# Shaping a minibinder for a Vibrio metal-binding protein

Let's begin with a tyrosine, which offers a binder its ring, its hydroxyl and its backbone at the place where a helical face meets a long loop. It belongs to our target, the Zn/Mn-family metal ABC transporter solute-binding protein of Vibrio quintilis.

Here is the target: MIKADPADADYFRKRGNAYIQKLEKLNVWAKQKFAAIPQSQRKVLTSHDAFGYFGAEYGVKFLSPLGFSTEAQASANDVGELIQQLKSEHIHAYFIENQTDPRLVKQIAAASGAKAGGELYPEALTGKNGDAPTYVDAFTHNVDVMAASMK

And here is our starting minibinder, 71 residues long: SFEEFVEVLREVLAEFLPDLPEPTRKAARELRPDDGEETVNAVLHKVLSKISHEDFIRKFRAVLRRRARRS

That tyrosine is the target's Tyr135. The binder's third and fourth helices meet around it, while its first helix lies against target Phe12 and Arg15. Nothing here is measured; every structure and outcome is a computed prediction. At each step, we make substitutions in the best binder so far, the running best, and compare.

## 1. Positions 2 and 57

In the model, tyrosine in place of Phe2 and alanine in place of Ile57 render the binder no more or less sticky toward the target. Either ring at position 2 rests against target Arg15. On the fourth helix, alanine gives up most of isoleucine's contact with target Ile20, Leu23 and Glu24. The contacts don't explain why that is tolerated. We keep the starting design.

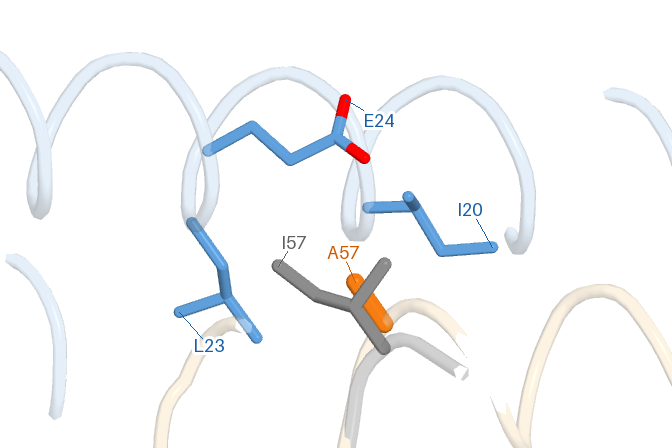
Alanine (orange) in place of Ile57 (gray), with target Ile20, Leu23 and Glu24 in blue. In every panel, a dashed line is a polar contact in that particular model; the discussion ignores those that don't recur across predictions.

## 2. Positions 48, 60 and 61

Phenylalanine in place of Leu48, leucine in place of Phe60 and lysine in place of Arg61 are predicted to leave complex formation about unaffected. Position 48 gains target Leu23, while position 60 loses target Gly16 and Tyr19, so these changes may cancel. Lysine preserves the salt bridge to target Glu24. Nothing carries forward.

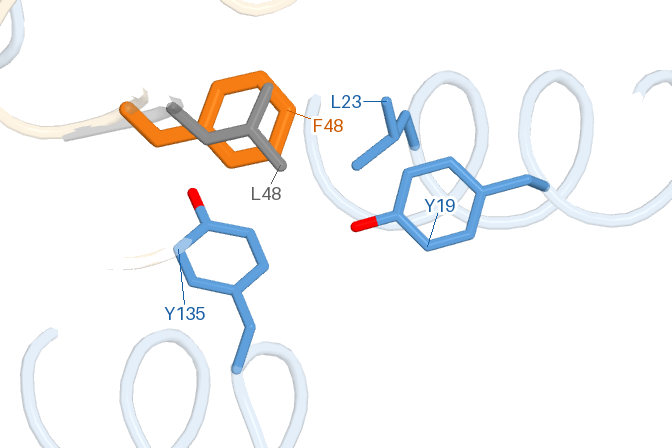
Phenylalanine in place of Leu48, with target Tyr19, Leu23 and Tyr135.

## 3. Positions 2 and 5

The variant with tyrosine in place of both Phe2 and Phe5 is a keeper, predicted to bind better. Both first-helix rings retain their partners, and Tyr5 also reaches target Tyr11. Farther off, binder His53 gains a hydrogen bond to target Asn27. A ring with a polar tip may suit this end of the interface, and both tyrosines enter the running best.

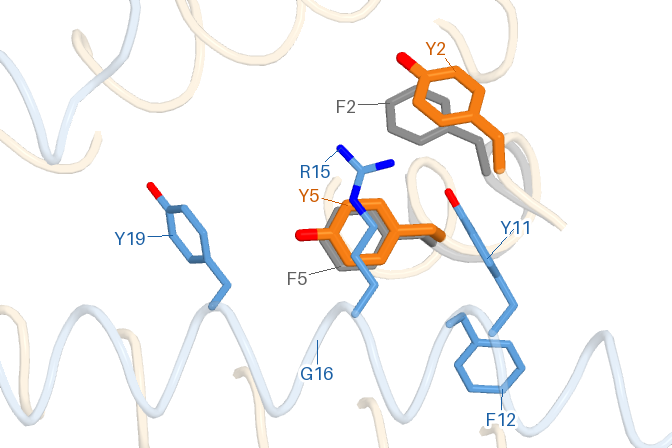
Tyrosines in place of Phe2 and Phe5, with target Tyr11, Phe12 and Arg15.

## 4. Positions 1, 41 and 60

Glycine in place of Ser1, glutamate in place of Asn41 and leucine in place of Phe60 render the binder stickier in the model. Where asparagine only grazes the target, the longer glutamate lies against target Thr134 and hydrogen-bonds to the backbone of Tyr135. Position 1 stays marginal, and position 60 loses target Tyr19. The new bond is a plausible cause, though we can't separate the substitutions. All three carry forward.

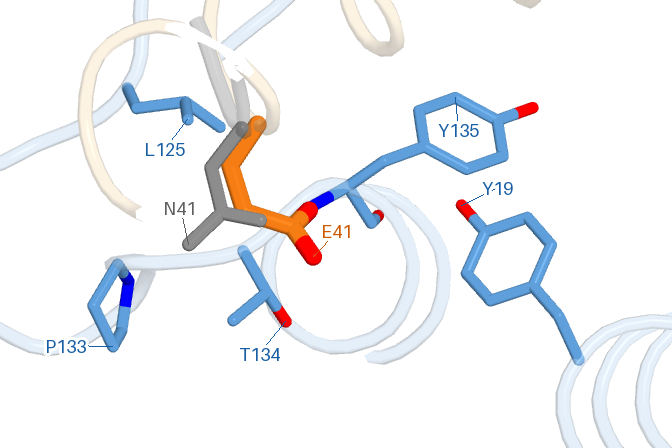
Glutamate in place of Asn41, with target Pro133, Thr134 and Tyr135.

## 5. Positions 41 and 57

Glutamine in place of Glu41, with valine in place of Ile57, is expected to leave complex formation much as it is. Glutamine makes the same backbone bond to target Tyr135, suggesting that the charge is dispensable. Valine still reaches target Ile20, Leu23 and Glu24. The running best stands.

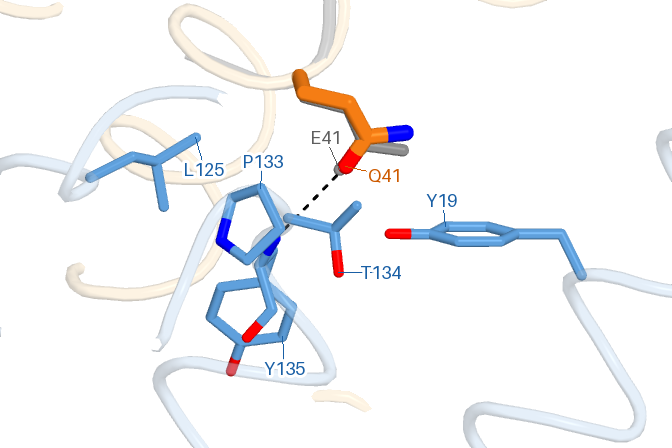
Glutamine in place of Glu41, with target Pro133, Thr134 and Tyr135.

## 6. Positions 2 and 56

The variant with phenylalanine in place of Tyr2 and isoleucine in place of Phe56 is one to drop, predicted to bind far worse. Position 2 lets go of target Tyr11. On the fourth helix, Phe56 spans target Tyr19 and Leu23, whereas isoleucine reaches only Leu23. Binder Leu44 loses target Tyr19 too. Uncovering that ring may be costly, but either substitution could be responsible.

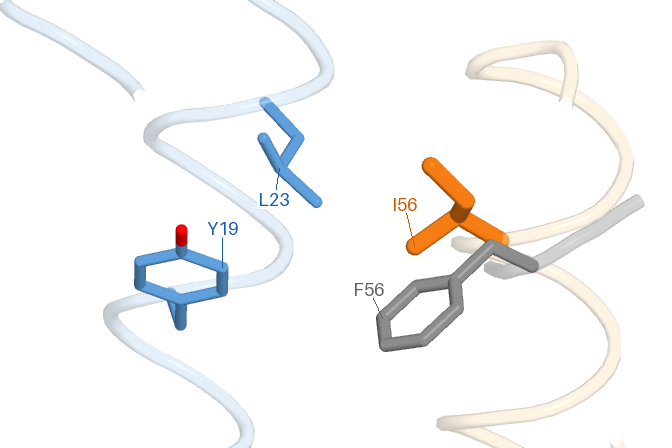
Isoleucine in place of Phe56, with target Tyr19 and Leu23.

## 7. Positions 46 and 53

Alanine in place of Lys46 and glutamine in place of His53 make the modelled binder neither more nor less sticky. Position 46 only skims target Glu123 either way. Glutamine loses target Asn27 and Phe139 but keeps the hydrogen bond to Tyr135, so the lost contacts seem to count for little. We adopt neither substitution.

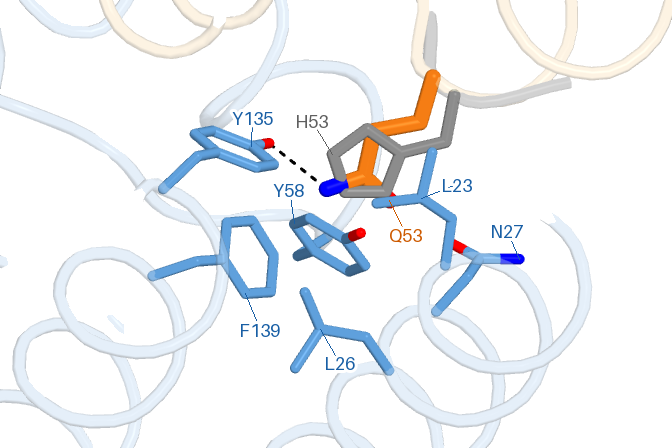
Glutamine in place of His53, with target Asn27, Tyr135 and Phe139.

## 8. Positions 1 and 56

Asparagine in place of Gly1, with proline in place of Phe56, is predicted to disfavor complex formation strongly. The binder can't be placed reliably on the target, so we have no new contacts to read. Proline removes the ring that covers target Tyr19 and Leu23 and, lacking a backbone NH, probably disrupts the fourth helix. We discard the pair.

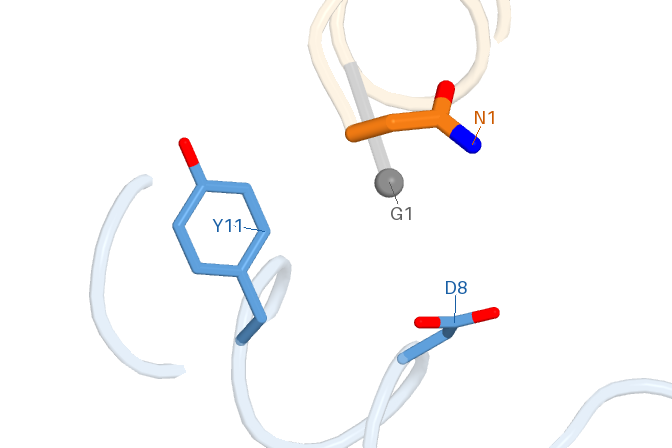
Asparagine in place of Gly1, with target Asp8 and Tyr11.

## 9. Positions 1 and 45

The variant with tryptophan in place of Gly1 and alanine in place of His45 is a drop, with weaker computed binding. From the third helix, His45 nestles along the target loop from Tyr121 to Leu125 and hydrogen-bonds to its backbone. Alanine loses those bonds and touches only target Leu125 and Tyr135. That loss apparently outweighs tryptophan's new contacts with target Asp8 and Tyr11.

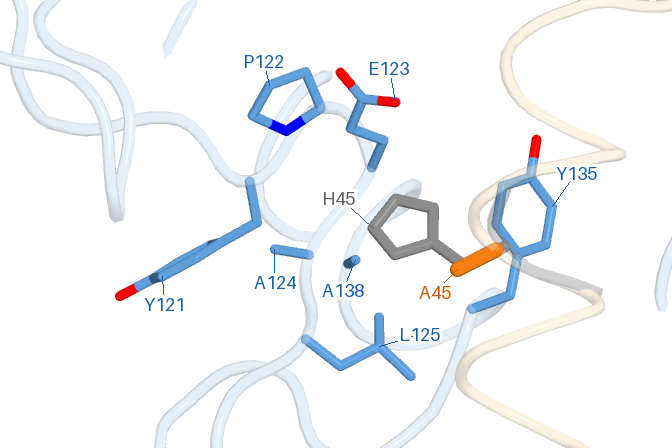
Alanine in place of His45, with target Tyr121 through Leu125 and Tyr135.

## 10. Positions 45, 48 and 67

Phenylalanine in place of His45, isoleucine in place of Leu48 and asparagine in place of Arg67 render the binder less sticky in the model. Positions 48 and 67 keep their partners. Phenylalanine fills histidine's space and even reaches target Ala138, but its ring cannot hydrogen-bond to the loop. Together with the alanine variant, this suggests that position 45 needs polar atoms as well as bulk, though neither step isolates it. We keep the running best.

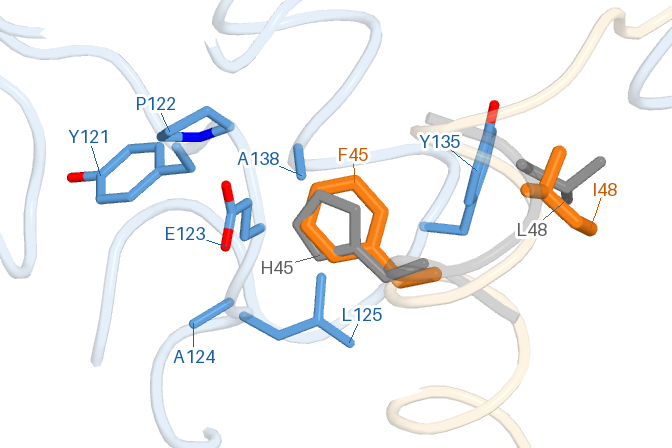
Phenylalanine in place of His45 and isoleucine in place of Leu48, with target Tyr121 through Leu125, Tyr135 and Ala138.

## 11. Positions 38 and 53

Tyrosine in place of Glu38, with arginine in place of His53, is predicted to favor complex formation. Glu38 hardly reaches the target; tyrosine lies across target Leu125, Gly127, Lys128 and Pro133, and hydrogen-bonds to the Gly127 backbone. Arginine keeps histidine's partners and adds contact with target Leu23, a hydrogen bond to target Tyr58 and a salt bridge to target Glu57. Either could supply the gain, and both join the running best.

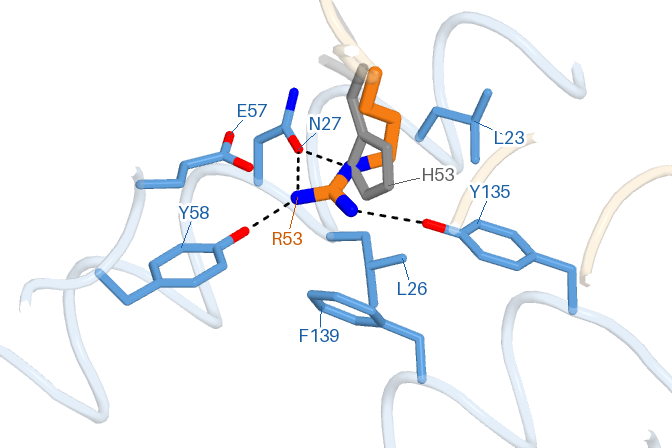
Arginine in place of His53, with target Asn27, Glu57, Tyr58 and Tyr135.

## 12. Positions 51 and 52

The variant with valine in place of Ile51 and alanine in place of Ser52 brings no predicted gain or loss. Old or new, these side chains sit in a binder loop and merely brush target Tyr53, which probably explains the indifference. Neither substitution is kept.

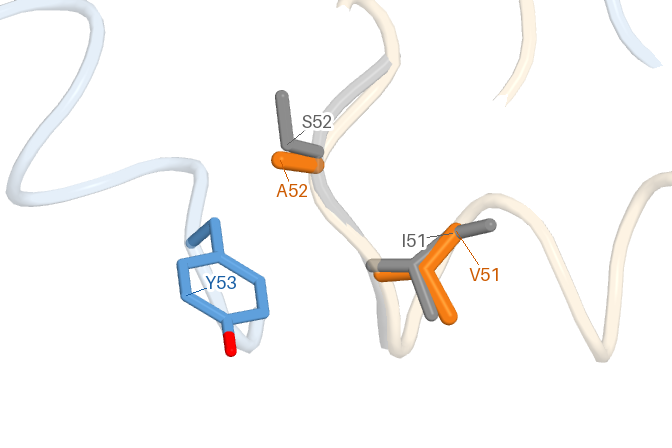
Valine in place of Ile51 and alanine in place of Ser52, with target Tyr53.

## 13. Positions 51 and 53

Valine in place of Ile51, now with isoleucine in place of Arg53, leaves the modelled binder about as sticky as before. Position 51 remains peripheral. Isoleucine forfeits arginine's hydrogen bonds and salt bridge but still touches target Leu23 and Phe139, while binder Glu54 picks up a bond to target Asn27. So arginine's polar network may be worth less than it looks, perhaps because water competes for those partners. The running best is unchanged.

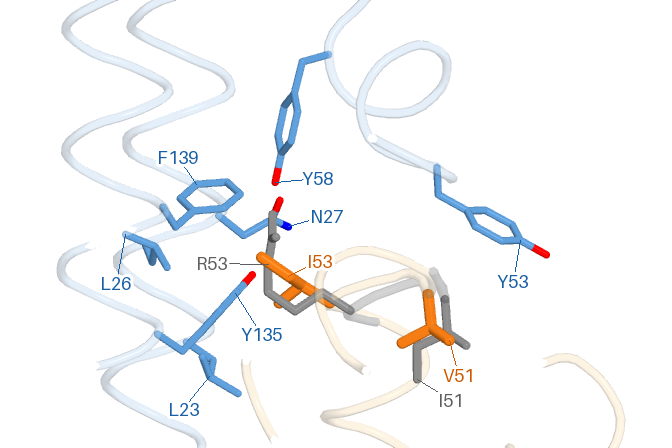
Isoleucine in place of Arg53 and valine in place of Ile51, with target Leu23, Asn27, Tyr53 and Phe139.

## 14. Positions 37 and 64

Glutamine in place of Glu37, with tyrosine in place of Leu64, is expected to disfavor complex formation severely. Neutral glutamine loses the salt bridge to target Arg15. Tyr64 hydrogen-bonds to the backbone of target Phe12 and Gly16, but binder Tyr5 loses those same residues, along with target Tyr11. Lost charge pairing, crowding by the larger ring, or both may be to blame. We set the pair aside.

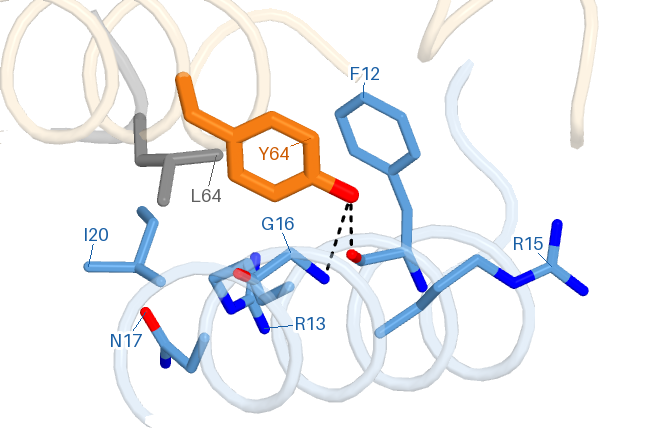
Tyrosine in place of Leu64, with target Phe12, Gly16 and Ile20.

## 15. Positions 61 and 67

The variant with valine in place of Arg61 and methionine in place of Arg67 is one to drop, computed to bind far worse. Arg61 lies over target Ile20 and pairs with Glu24, while Arg67 rests on target Phe12. Their replacements keep none of this, and binder Phe56 loses target Tyr19. Long, basic side chains may help hold the fourth helix in position.

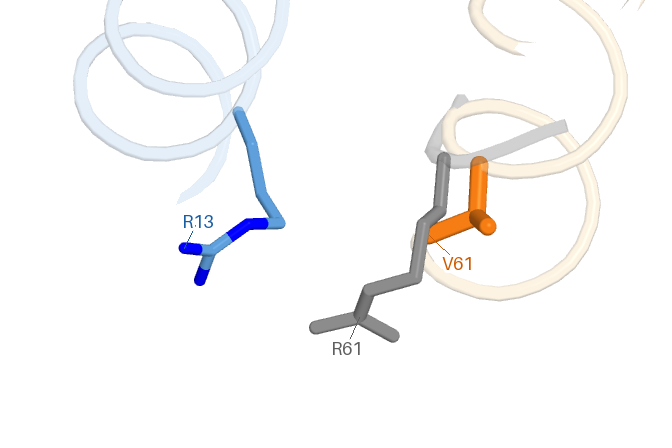
Valine in place of Arg61, with target Arg13 and the old binder laid onto the new pose.

## 16. Positions 52 and 71

Asparagine in place of Ser52 and tyrosine in place of Ser71 render the binder no more or less sticky in the prediction. Position 52 still only grazes target Tyr53. The terminal tyrosine finds new contacts with target Ala4, Ala9 and Phe12, but binder Glu4 comes near the like-charged target Asp8, possibly offsetting them. Neither substitution carries forward.

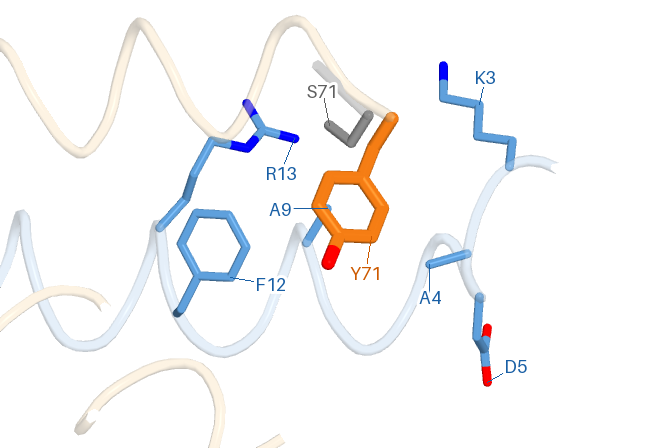
Tyrosine in place of Ser71, with target Ala4, Ala9 and Phe12.

## What this target wants

Our overall best comes from step 11, with a confidently modelled interface and far better predicted binding than the start. It carries Gly1, Tyr2, Tyr5, Tyr38, Glu41, Arg53 and Leu60.

Here is its sequence: GYEEYVEVLREVLAEFLPDLPEPTRKAARELRPDDGEYTVEAVLHKVLSKISREDFIRKLRAVLRRRARRS

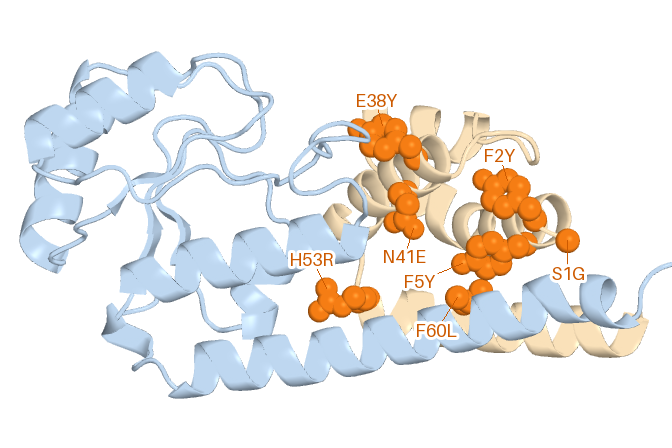
The final complex, with the target pale blue, the binder pale orange and the side chains that differ from the start as orange spheres.

Because the substitutions come in groups, our lessons about single positions are inferences. Around target Tyr135 and its neighboring loop, the predictions favor binder side chains that hydrogen-bond to backbone: histidine at 45, tyrosine at 38, and glutamate or glutamine at 41.

On the target's helical face, they favor binder tyrosines at 2 and 5, phenylalanine at 56 over target Tyr19 and Leu23, and leucine at 64 against target Phe12 and Gly16. Complementary charges flank this patch, with binder Glu37 meeting target Arg15, and arginine or lysine at 61 meeting target Glu24. Binder positions 51, 52, 53, 57 and 60 appear more forgiving.

Finally, the predictions argue against taking hydrogen bonding away from position 45, putting isoleucine or proline at 56, crowding position 64 with a large ring, or removing the charges at 37 and 61.